Scientist: The starting design is a 63-residue minibinder against a periplasmic heavy metal sensor from Sulfurimonas, possibly a single domain of that protein.

Target sequence: MKKTLLTLLTATMLLTGVSTLLNANQGDKAAKPFLIQGKLPHLTMMVKILWDDEDLALTPEQKTKLLTIRKHTMGTAKTLKIQIIKLENEVVKRSNENAKPASLKALVDDIAKLRAEATMVHLDCIYDTRMILSEDQLYVVE

Starting binder sequence: MKFKSEEERLAREAFVKKAIDILEEDVEFGFISESELYEHADALGITESEVEDYLERRLAAAQ

Folding the sequences together gives this model.
């Protein structure tokens, strides 16, 4: 097996998708604050990957607006993710201490509200991005 | 992958770098999962070898 080259580049082998990329199931829970799984597009991401693509042909005005949308969206999602993780950890902690389930309801309701907010941030980002791009540009990033 | 010129090779490497760096940003900020990064790379036509190659070069450049 030539996966010893992975091992030979030890730090790089640990980077075989895992230095920042832990097991998907472990990281997936921590990484995504959204309620809707896997079916919504990540338009701001695709726009950034294709930033200089000749077929996409973003104008300077579009670039300014798209960067503003991305900065706001990404920052808000990260803030909500941090808050959600904090509350989830508290629920787990109290559950492990045998707290009565009714005493956890307020925390669970807050988590649900934060996840709904994150989902709306994603939907807003998709909508705002679509409104800036032409139909031809949208075809490139879909 | 066969490249016709050095310019084409460098352009491909720059695309791979940009794509992976942006995908990692979206993972860090919670938009996609780590497993989704690899799915998106594949959909962009970026091979696992190209991902590993870039990550190895980035690590080597850091130290």
């Amino acid at each position: 097996m030539k996966k010893t080259l992975l091992t030979l580049l030890t730090a790089t082998m640990l980077l075989t998708g895992v230095s920042t990329l832990l097991n998907a199931n472990q990281g997936d829970k921590a990484a995504k604050p959204f309620l809707i799984q896997g079916k919504l597009p990540h338009l701001t991401m695709m726009v950034k990957i294709l930033w200089d693509d000749e077929d996409l042909a973003l104008t300077p005005e579009q670039k300014t607006k798209l960067l503003t949308i991305r900065k706001h969206t990404m920052g808000t999602a990260k803030t909500l993710k941090i808050q959600i993780i904090k509350l989830e950890n508290e629920v787990v902690k109290r559950s492990n201490e045998n707290a009565k389930p009714a005493s956890l309801k307020a925390l669970v309701d807050d988590i649900a509200k934060l996840r709904a907010e994150a989902t709306m941030v994603h939907l807003d980002c998709i909508y705002d991005t679509r409104m800036i791009l032409s139909e031809d540009q949208l075809y490139v990033v879909e | 992958m066969k490249f016709k010129s050095e310019e084409e090779r460098l352009a491909r490497e720059a695309f791979v770098k940009k794509a992976i760096d942006i995908l990692e940003e979206d993972v860090e900020f919670g938009f996609i999962s780590e497993s989704e990064l690899y799915e998106h790379a594949d959909a962009l036509g970026i091979t696992e070898s190209e991902v590993e190659d870039y990550l190895e070069r980035r690590l080597a450049a850091a130290q």

How does it sit?

Colleague: Every structure and binding effect here is a prediction, and none is measured. The binder's first helix lays Phe15, Lys18, Ile22 and Leu23 over a hydrophobic patch around target Met45 and Ile49. Binder Lys18 forms a salt bridge with target Asp52, while binder Glu25 and Asp26 pair with target Arg70. Further along, binder Phe29 rests against target Met74 and Lys78.

In the following loop, binder Phe31 nestles among target Phe34, Thr73, Met74, Ala77 and His122, and binder Ile32 meets target His42 and Met45. The second helix brings His40 to target Met45 and Leu44 to target Ile49. Each variant is compared with the parent sequence, meaning the best design so far.

Scientist: What does K18G/I32L do to the binder?

Colleague: Predicted binding is reduced. Glycine gives up Lys18's contact with target Ile49 and its salt bridge to Asp52, whereas Leu32 still meets target His42 and Met45. The lost lysine is the likelier cause, though the replacements come together and the binder also moves.

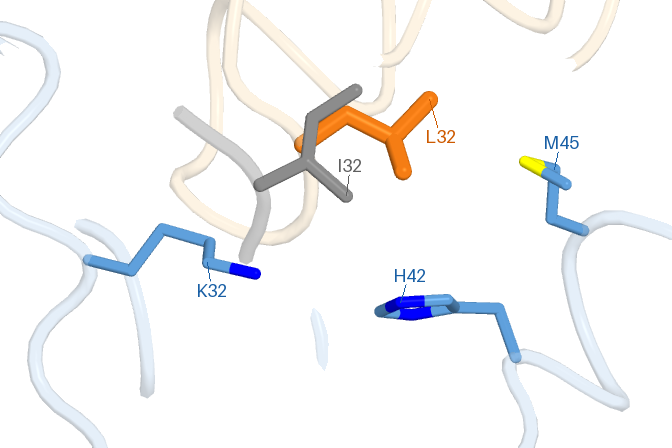
I32L near target Lys32, His42 and Met45, with the old side chain gray, the new one orange and target residues blue. Throughout, dashed lines are the polar contacts of just the one model drawn; the text counts only contacts that most of the models share.

Scientist: And L23V/F31L/E34V?

Colleague: Predicted binding is essentially unchanged, so the parent sequence stays. The shorter Val23 keeps target Met45 but loses Ile49, and Leu31 retains only target Met74 and Ala77. Val34 is peripheral. The binder resettles and finds other contacts, including its Leu44 against target Met46, which may offset the losses.

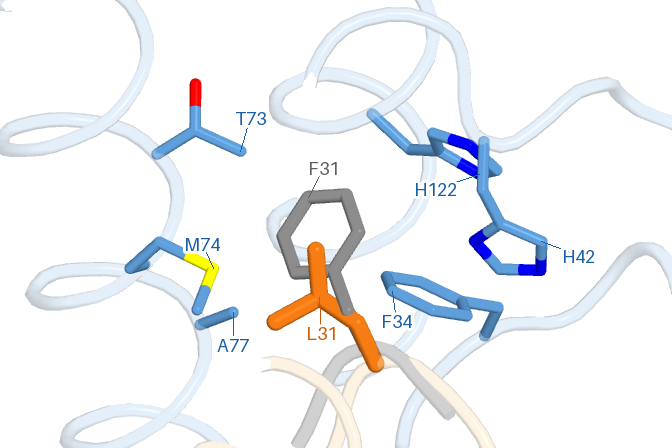
F31L with target Phe34, His42, Thr73, Met74, Ala77 and His122.

Scientist: How does F29M/F31I/E34V fare?

Colleague: It underperforms in silico. Met29 preserves the contacts with target Met74 and Lys78, and Val34 merely grazes the target. Ile31 reaches target Phe34, His42 and Met74 but leaves Thr73, Ala77 and His122. Since the previous variant tolerates similar losses, the contacts don't fully explain this one.

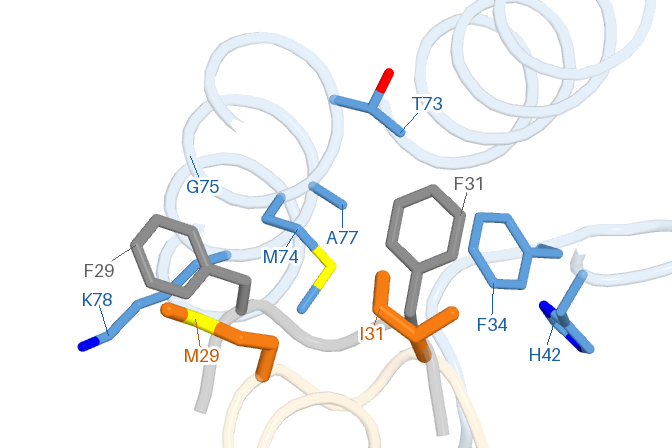
F31I and F29M near target Phe34, His42, Met74 and Lys78.

Scientist: What about E34D/E56Q, in the second and third helices?

Colleague: The modelled interface is about as good as before. Glu34 only brushes target Asp28, and the shorter Asp34 lies against target Asn25 as the binder shifts. Position 56 makes no lasting contact with either side chain. Neither replacement is kept.

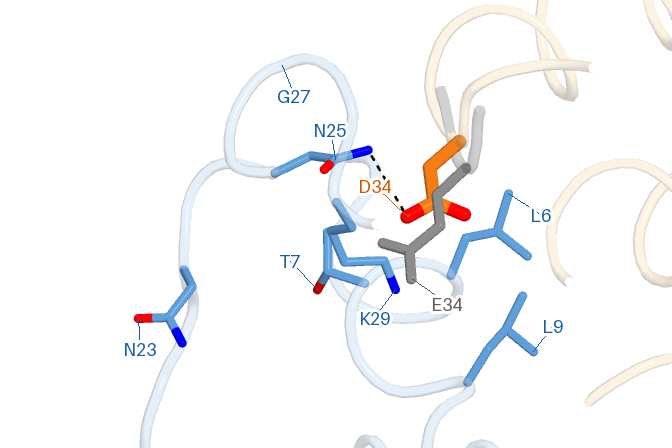
E34D near target Asn23, Asn25, Gly27 and Lys29.

Scientist: What happens with G30A/E52D/L55F?

Colleague: The modelled interface deteriorates sharply, and the binder can no longer be placed reliably. In the parent sequence, Gly30 skims the target loop from Ala31 to Phe34, while binder positions 52 and 55 have little or no contact. Glycine may permit a tight turn that alanine resists, but that replacement isn't isolated.

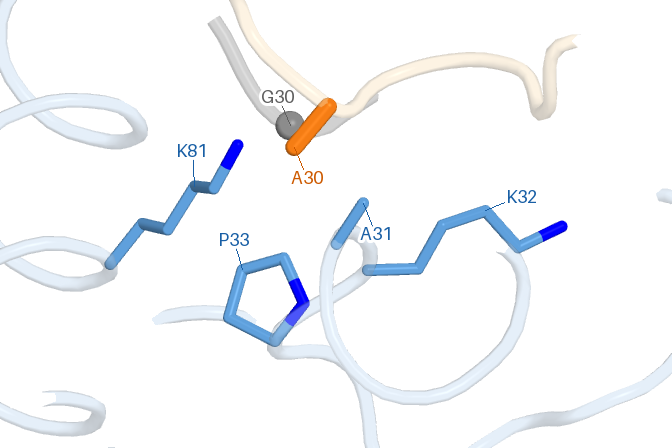
G30A beside target Ala31, Lys32, Pro33 and Lys81.

Scientist: And F15I/I22F/F29Y, all in the first helix?

Colleague: This variant is far inferior by the score, with no dependable bound structure. All the replaced residues touch the target: Phe15 at Ile49, Ile22 at Met45, Lys48 and Ile49, and Phe29 at Met74 and Lys78. A ring at 22 or an added hydroxyl at 29 might crowd those surfaces.

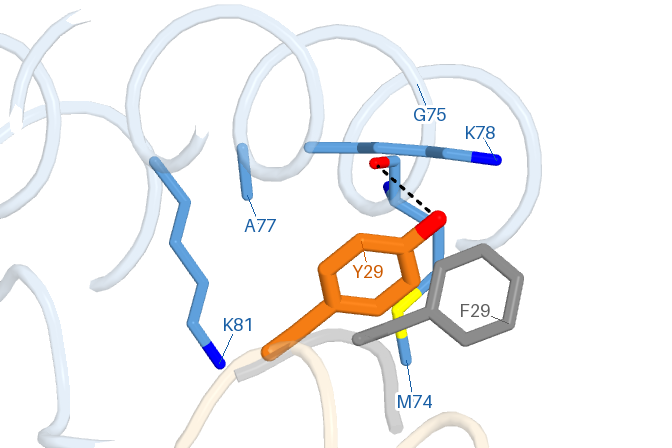
F29Y near target Met74, Ala77, Lys78 and Lys81.

Scientist: What comes of F29R/F31G?

Colleague: It is predicted to impair binding severely, and its placement is uncertain. The rings flanking target Met74 both disappear. Arginine would also bring positive charge near target Lys78 and Lys81, a plausible source of repulsion.

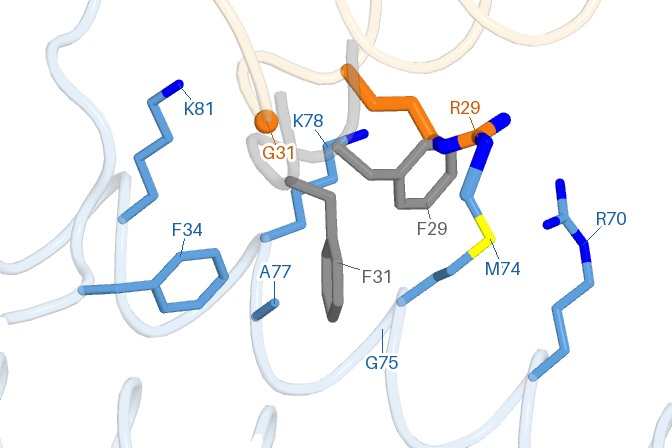
F31G and F29R near target Phe34, Met74, Lys78 and Lys81.

Scientist: How about K18R/H40Y?

Colleague: It outperforms the parent sequence in silico and takes its place. Arg18 maintains the contact with target Ile49 and the salt bridge to Asp52. Where His40 meets only target Met45, the larger Tyr40 also covers His42 and Met46, with the binder repositioned. Wider coverage by the ring may be the benefit, although arginine could contribute too.

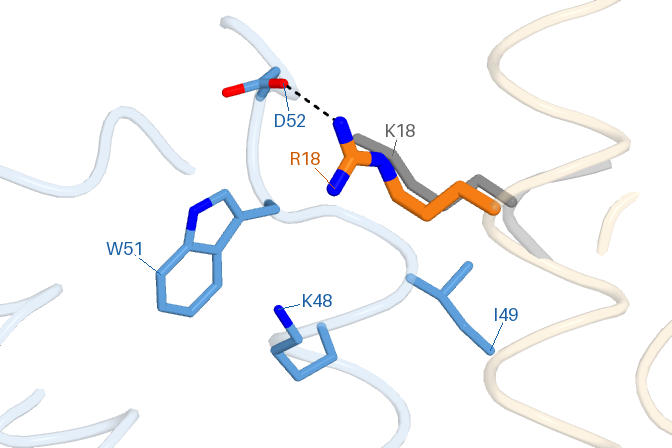
K18R with target Lys48, Ile49, Trp51 and Asp52.

Scientist: On that background, what does D26V/F31L do?

Colleague: Predicted binding is greatly reduced. Val26 still touches target Met45 but cannot pair with Arg70. Leu31 picks up target Pro33 while losing His42, Thr73 and His122, and binder Val26's neighbors Ile22 and Ile32 come away from target Met45. Leu31 is tolerated in an earlier variant, so I suspect the missing polar partner for Arg70.

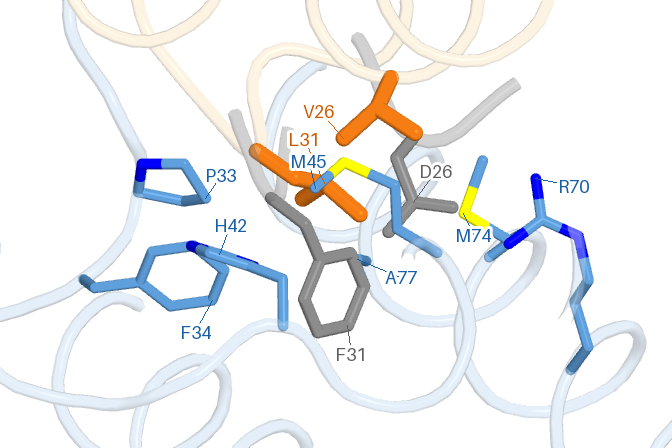
F31L and D26V near target Phe34, His42, Met45, Arg70 and Met74.

Scientist: And F31G/L44F?

Colleague: It is roughly level by the score and isn't carried forward. Gly31 surrenders all the ring's packing, leaving a backbone hydrogen bond to target His42. Meanwhile Phe44 spreads across target Met46, Ile49 and Leu50, where leucine reaches only Ile49. Gains there may compensate, so binder Phe31 is not indispensable in every setting.

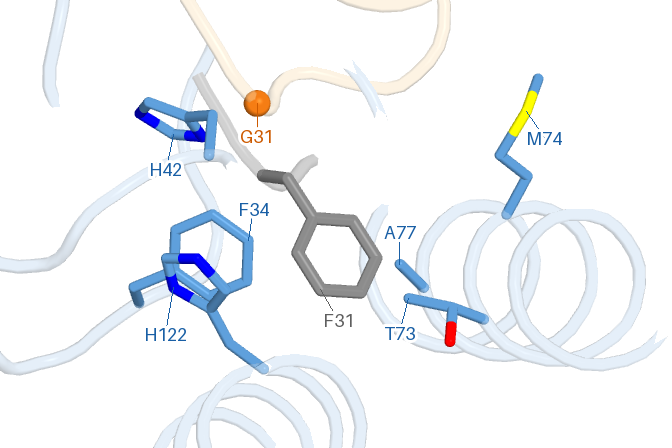
F31G with target Phe34, His42, Thr73, Met74, Ala77 and His122.

Scientist: What is the prediction for I22V/D26Y/F29A?

Colleague: The modelled interface improves, and this becomes the parent sequence. Tyr26 trades aspartate's salt bridge for hydrogen bonds to target Thr44, Arg70 and the Met45 backbone, while its ring lies against Met45 and Met74. That suits a spot where polar groups border methionines. Val22 and Ala29 keep their predecessors' target partners despite being smaller. They may make room for the tyrosine, so the credit belongs to the set.

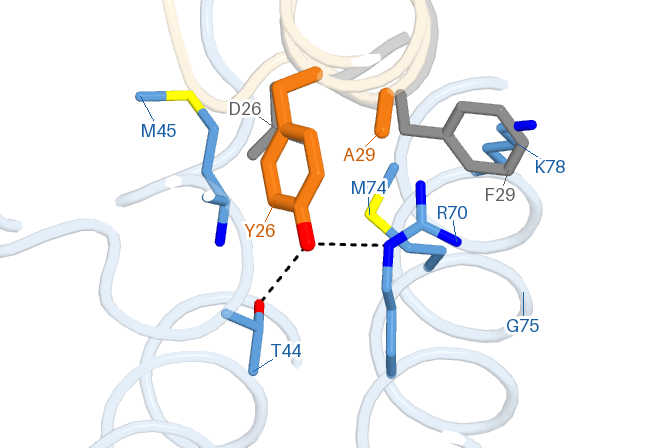
D26Y and F29A near target Thr44, Met45, Arg70, Met74 and Lys78.

Scientist: Where does V22Y/E28W/F31T land?

Colleague: It underperforms badly in silico, yielding no trustworthy arrangement of the complex. In the parent sequence, Val22 fits against target Met45, Lys48 and Ile49, Glu28 has a backbone hydrogen bond with target Lys81, and Phe31 fills the site by target Phe34. As with phenylalanine, a ring at 22 may be too bulky, but the other replacements could equally be responsible.

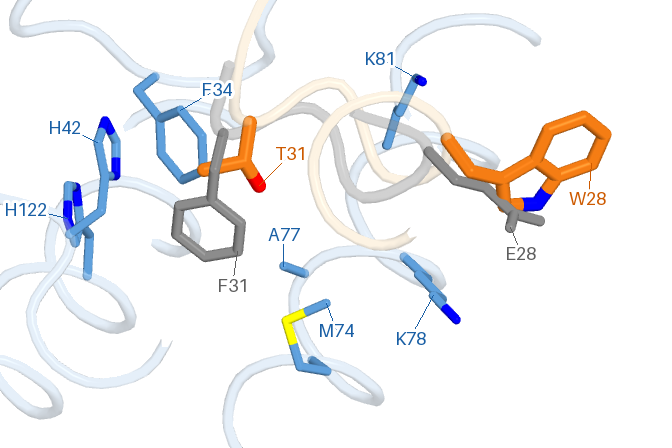
F31T and E28W, laid onto the earlier design's pose, near target Phe34, His42, Lys78 and Lys81.

Scientist: What about I20V/S33T/E34V?

Colleague: Predicted binding hardly changes, and the parent sequence stands. Binder positions 20 and 34 have no persistent target contact before or after. Thr33 skims target Lys32, as serine does, and also Asp28. These positions seem to lie outside the working interface.

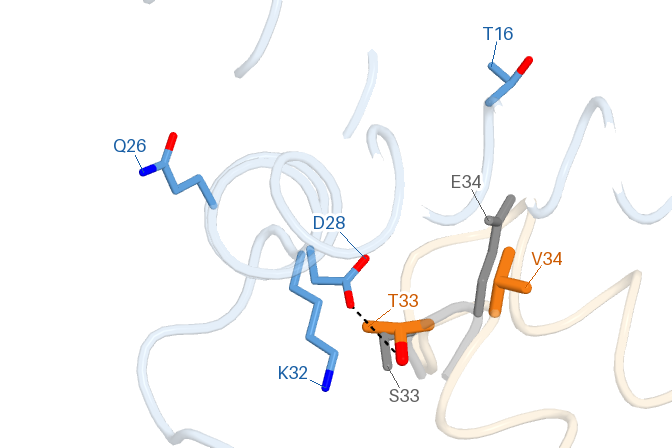
E34V and S33T near target Thr16, Gln26, Asp28 and Lys32.

Scientist: And L23W/I32L?

Colleague: The modelled interface deteriorates considerably. Leu23 sits against target Met45 and Ile49, but tryptophan holds neither, perhaps because it cannot fit. Leu32 keeps target Met45 and loses His42. The disturbance spreads: binder Tyr26 loses its hydrogen bond to target Arg70, and a new salt bridge from binder Glu28 to target Lys78 apparently fails to compensate.

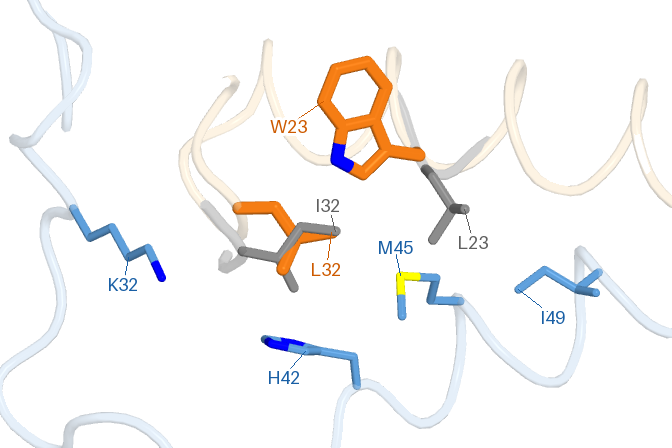
I32L and L23W with target Lys32, His42, Met45 and Ile49.

Scientist: How does R18L/E25A compare?

Colleague: It is markedly inferior by the score. Leu18 still contacts target Ile49, but the salt bridge to Asp52 is gone. Ala25 likewise gives up glutamate's pairing with target Arg70. With no other contacts lost, charge pairing appears important, though the separate contributions are unknown.

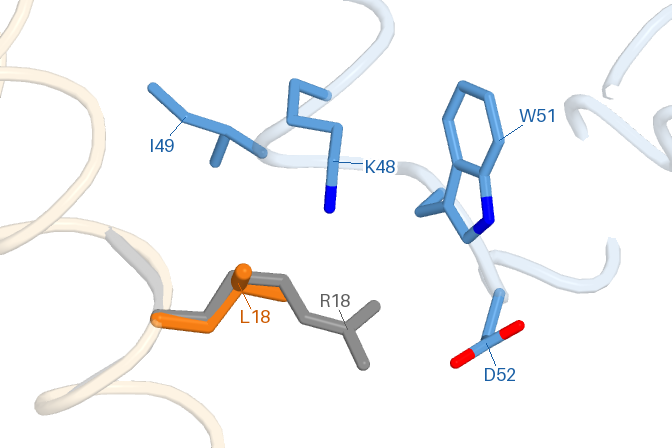
R18L beside target Lys48, Ile49, Trp51 and Asp52.

Scientist: What does A29M/E36Y do?

Colleague: Predicted binding is much reduced. Met29 keeps target Lys78 and gains a backbone hydrogen bond with Lys81, but leaves Met74. Tyr36 forfeits glutamate's salt bridge to target Lys32. The binder moves, and its Phe31 loses target His42, Thr73 and His122. Either the longer side chain at 29 or the lost charge could be unseating the loop.

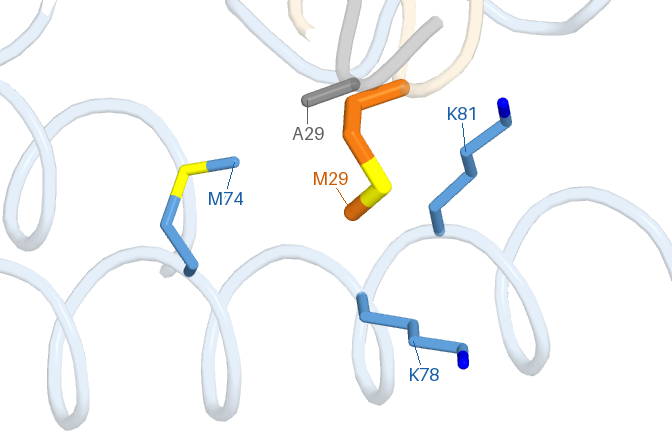
A29M with target Met74, Lys78 and Lys81.

Scientist: And I20V/E34V/E48P?

Colleague: The variant performs about the same in silico and isn't adopted. Binder positions 20 and 48 remain without stable target contacts. Val34 now lies against target Leu21 and Ala24 in a shifted arrangement, but that extra packing brings no evident benefit.

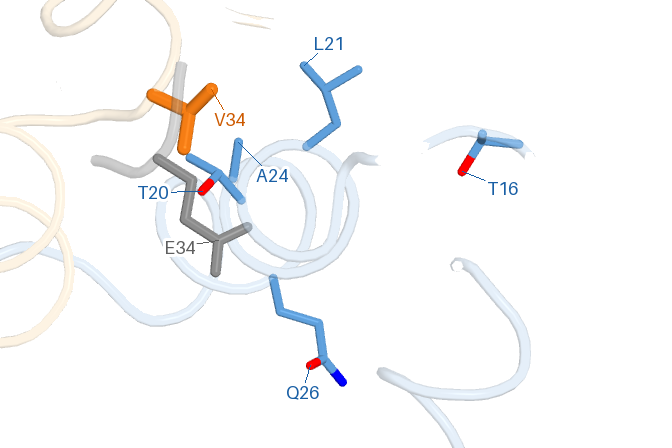
E34V near target Thr20, Leu21, Ala24 and Gln26.

Scientist: What about V22I/L44D?

Colleague: It is predicted to impair binding. Ile22 touches the same target residues as valine: Met45, Lys48 and Ile49. Asp44 exchanges leucine's packing against target Ile49 for only glancing contact with Met46 and Ile49. A charge beside that hydrophobic patch is the more probable culprit.

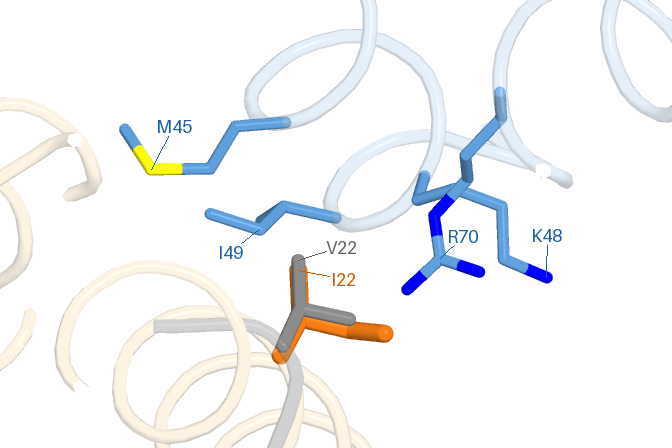
V22I with target Met45, Lys48, Ile49 and Arg70.

Scientist: Which design is best overall?

Colleague: The one carrying K18R/I22V/D26Y/F29A/H40Y. It is far superior to the starting design by the score, and its interface is predicted with confidence.

Final binder sequence: MKFKSEEERLAREAFVKRAIDVLEEYVEAGFISESELYEYADALGITESEVEDYLERRLAAAQ

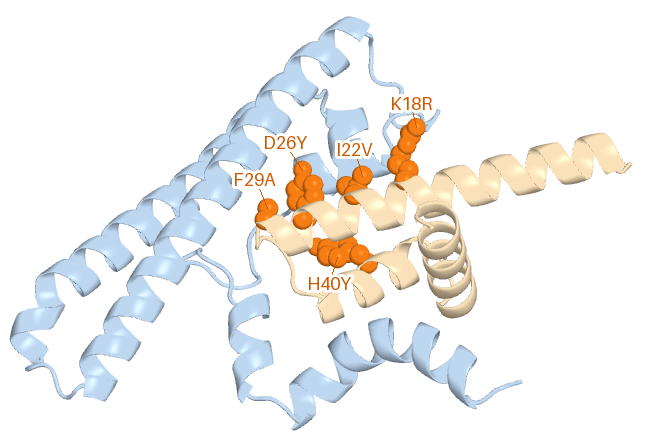
The whole final complex, with the target pale blue, the binder pale orange and side chains that differ from the start as orange spheres.

Scientist: So what does this target want from a binder?

Colleague: The predictions favor hydrophobic coverage of target Met45, Met46 and Ile49, using compact aliphatic side chains at binder positions 22, 23 and 32, tyrosine at 40 and a nonpolar residue at 44. They favor tyrosine at 26, which both packs and hydrogen bonds between target Met45, Arg70 and Met74, accompanied by valine at 22 and alanine at 29. Binder Phe31 fills the site by target Phe34 and His122, although smaller residues can be tolerated when contacts grow elsewhere.

Around that core, they favor complementary charges: binder Arg18 for target Asp52, Glu25 for target Arg70 and Glu36 for target Lys32. They disfavor variants that remove those pairings, put large rings at 22 or 23, replace Gly30, or introduce charge at 29 or 44, while changes at 20, 33 and 34 seem to offer little. Because the replacements come in combinations, each single-position preference remains an inference.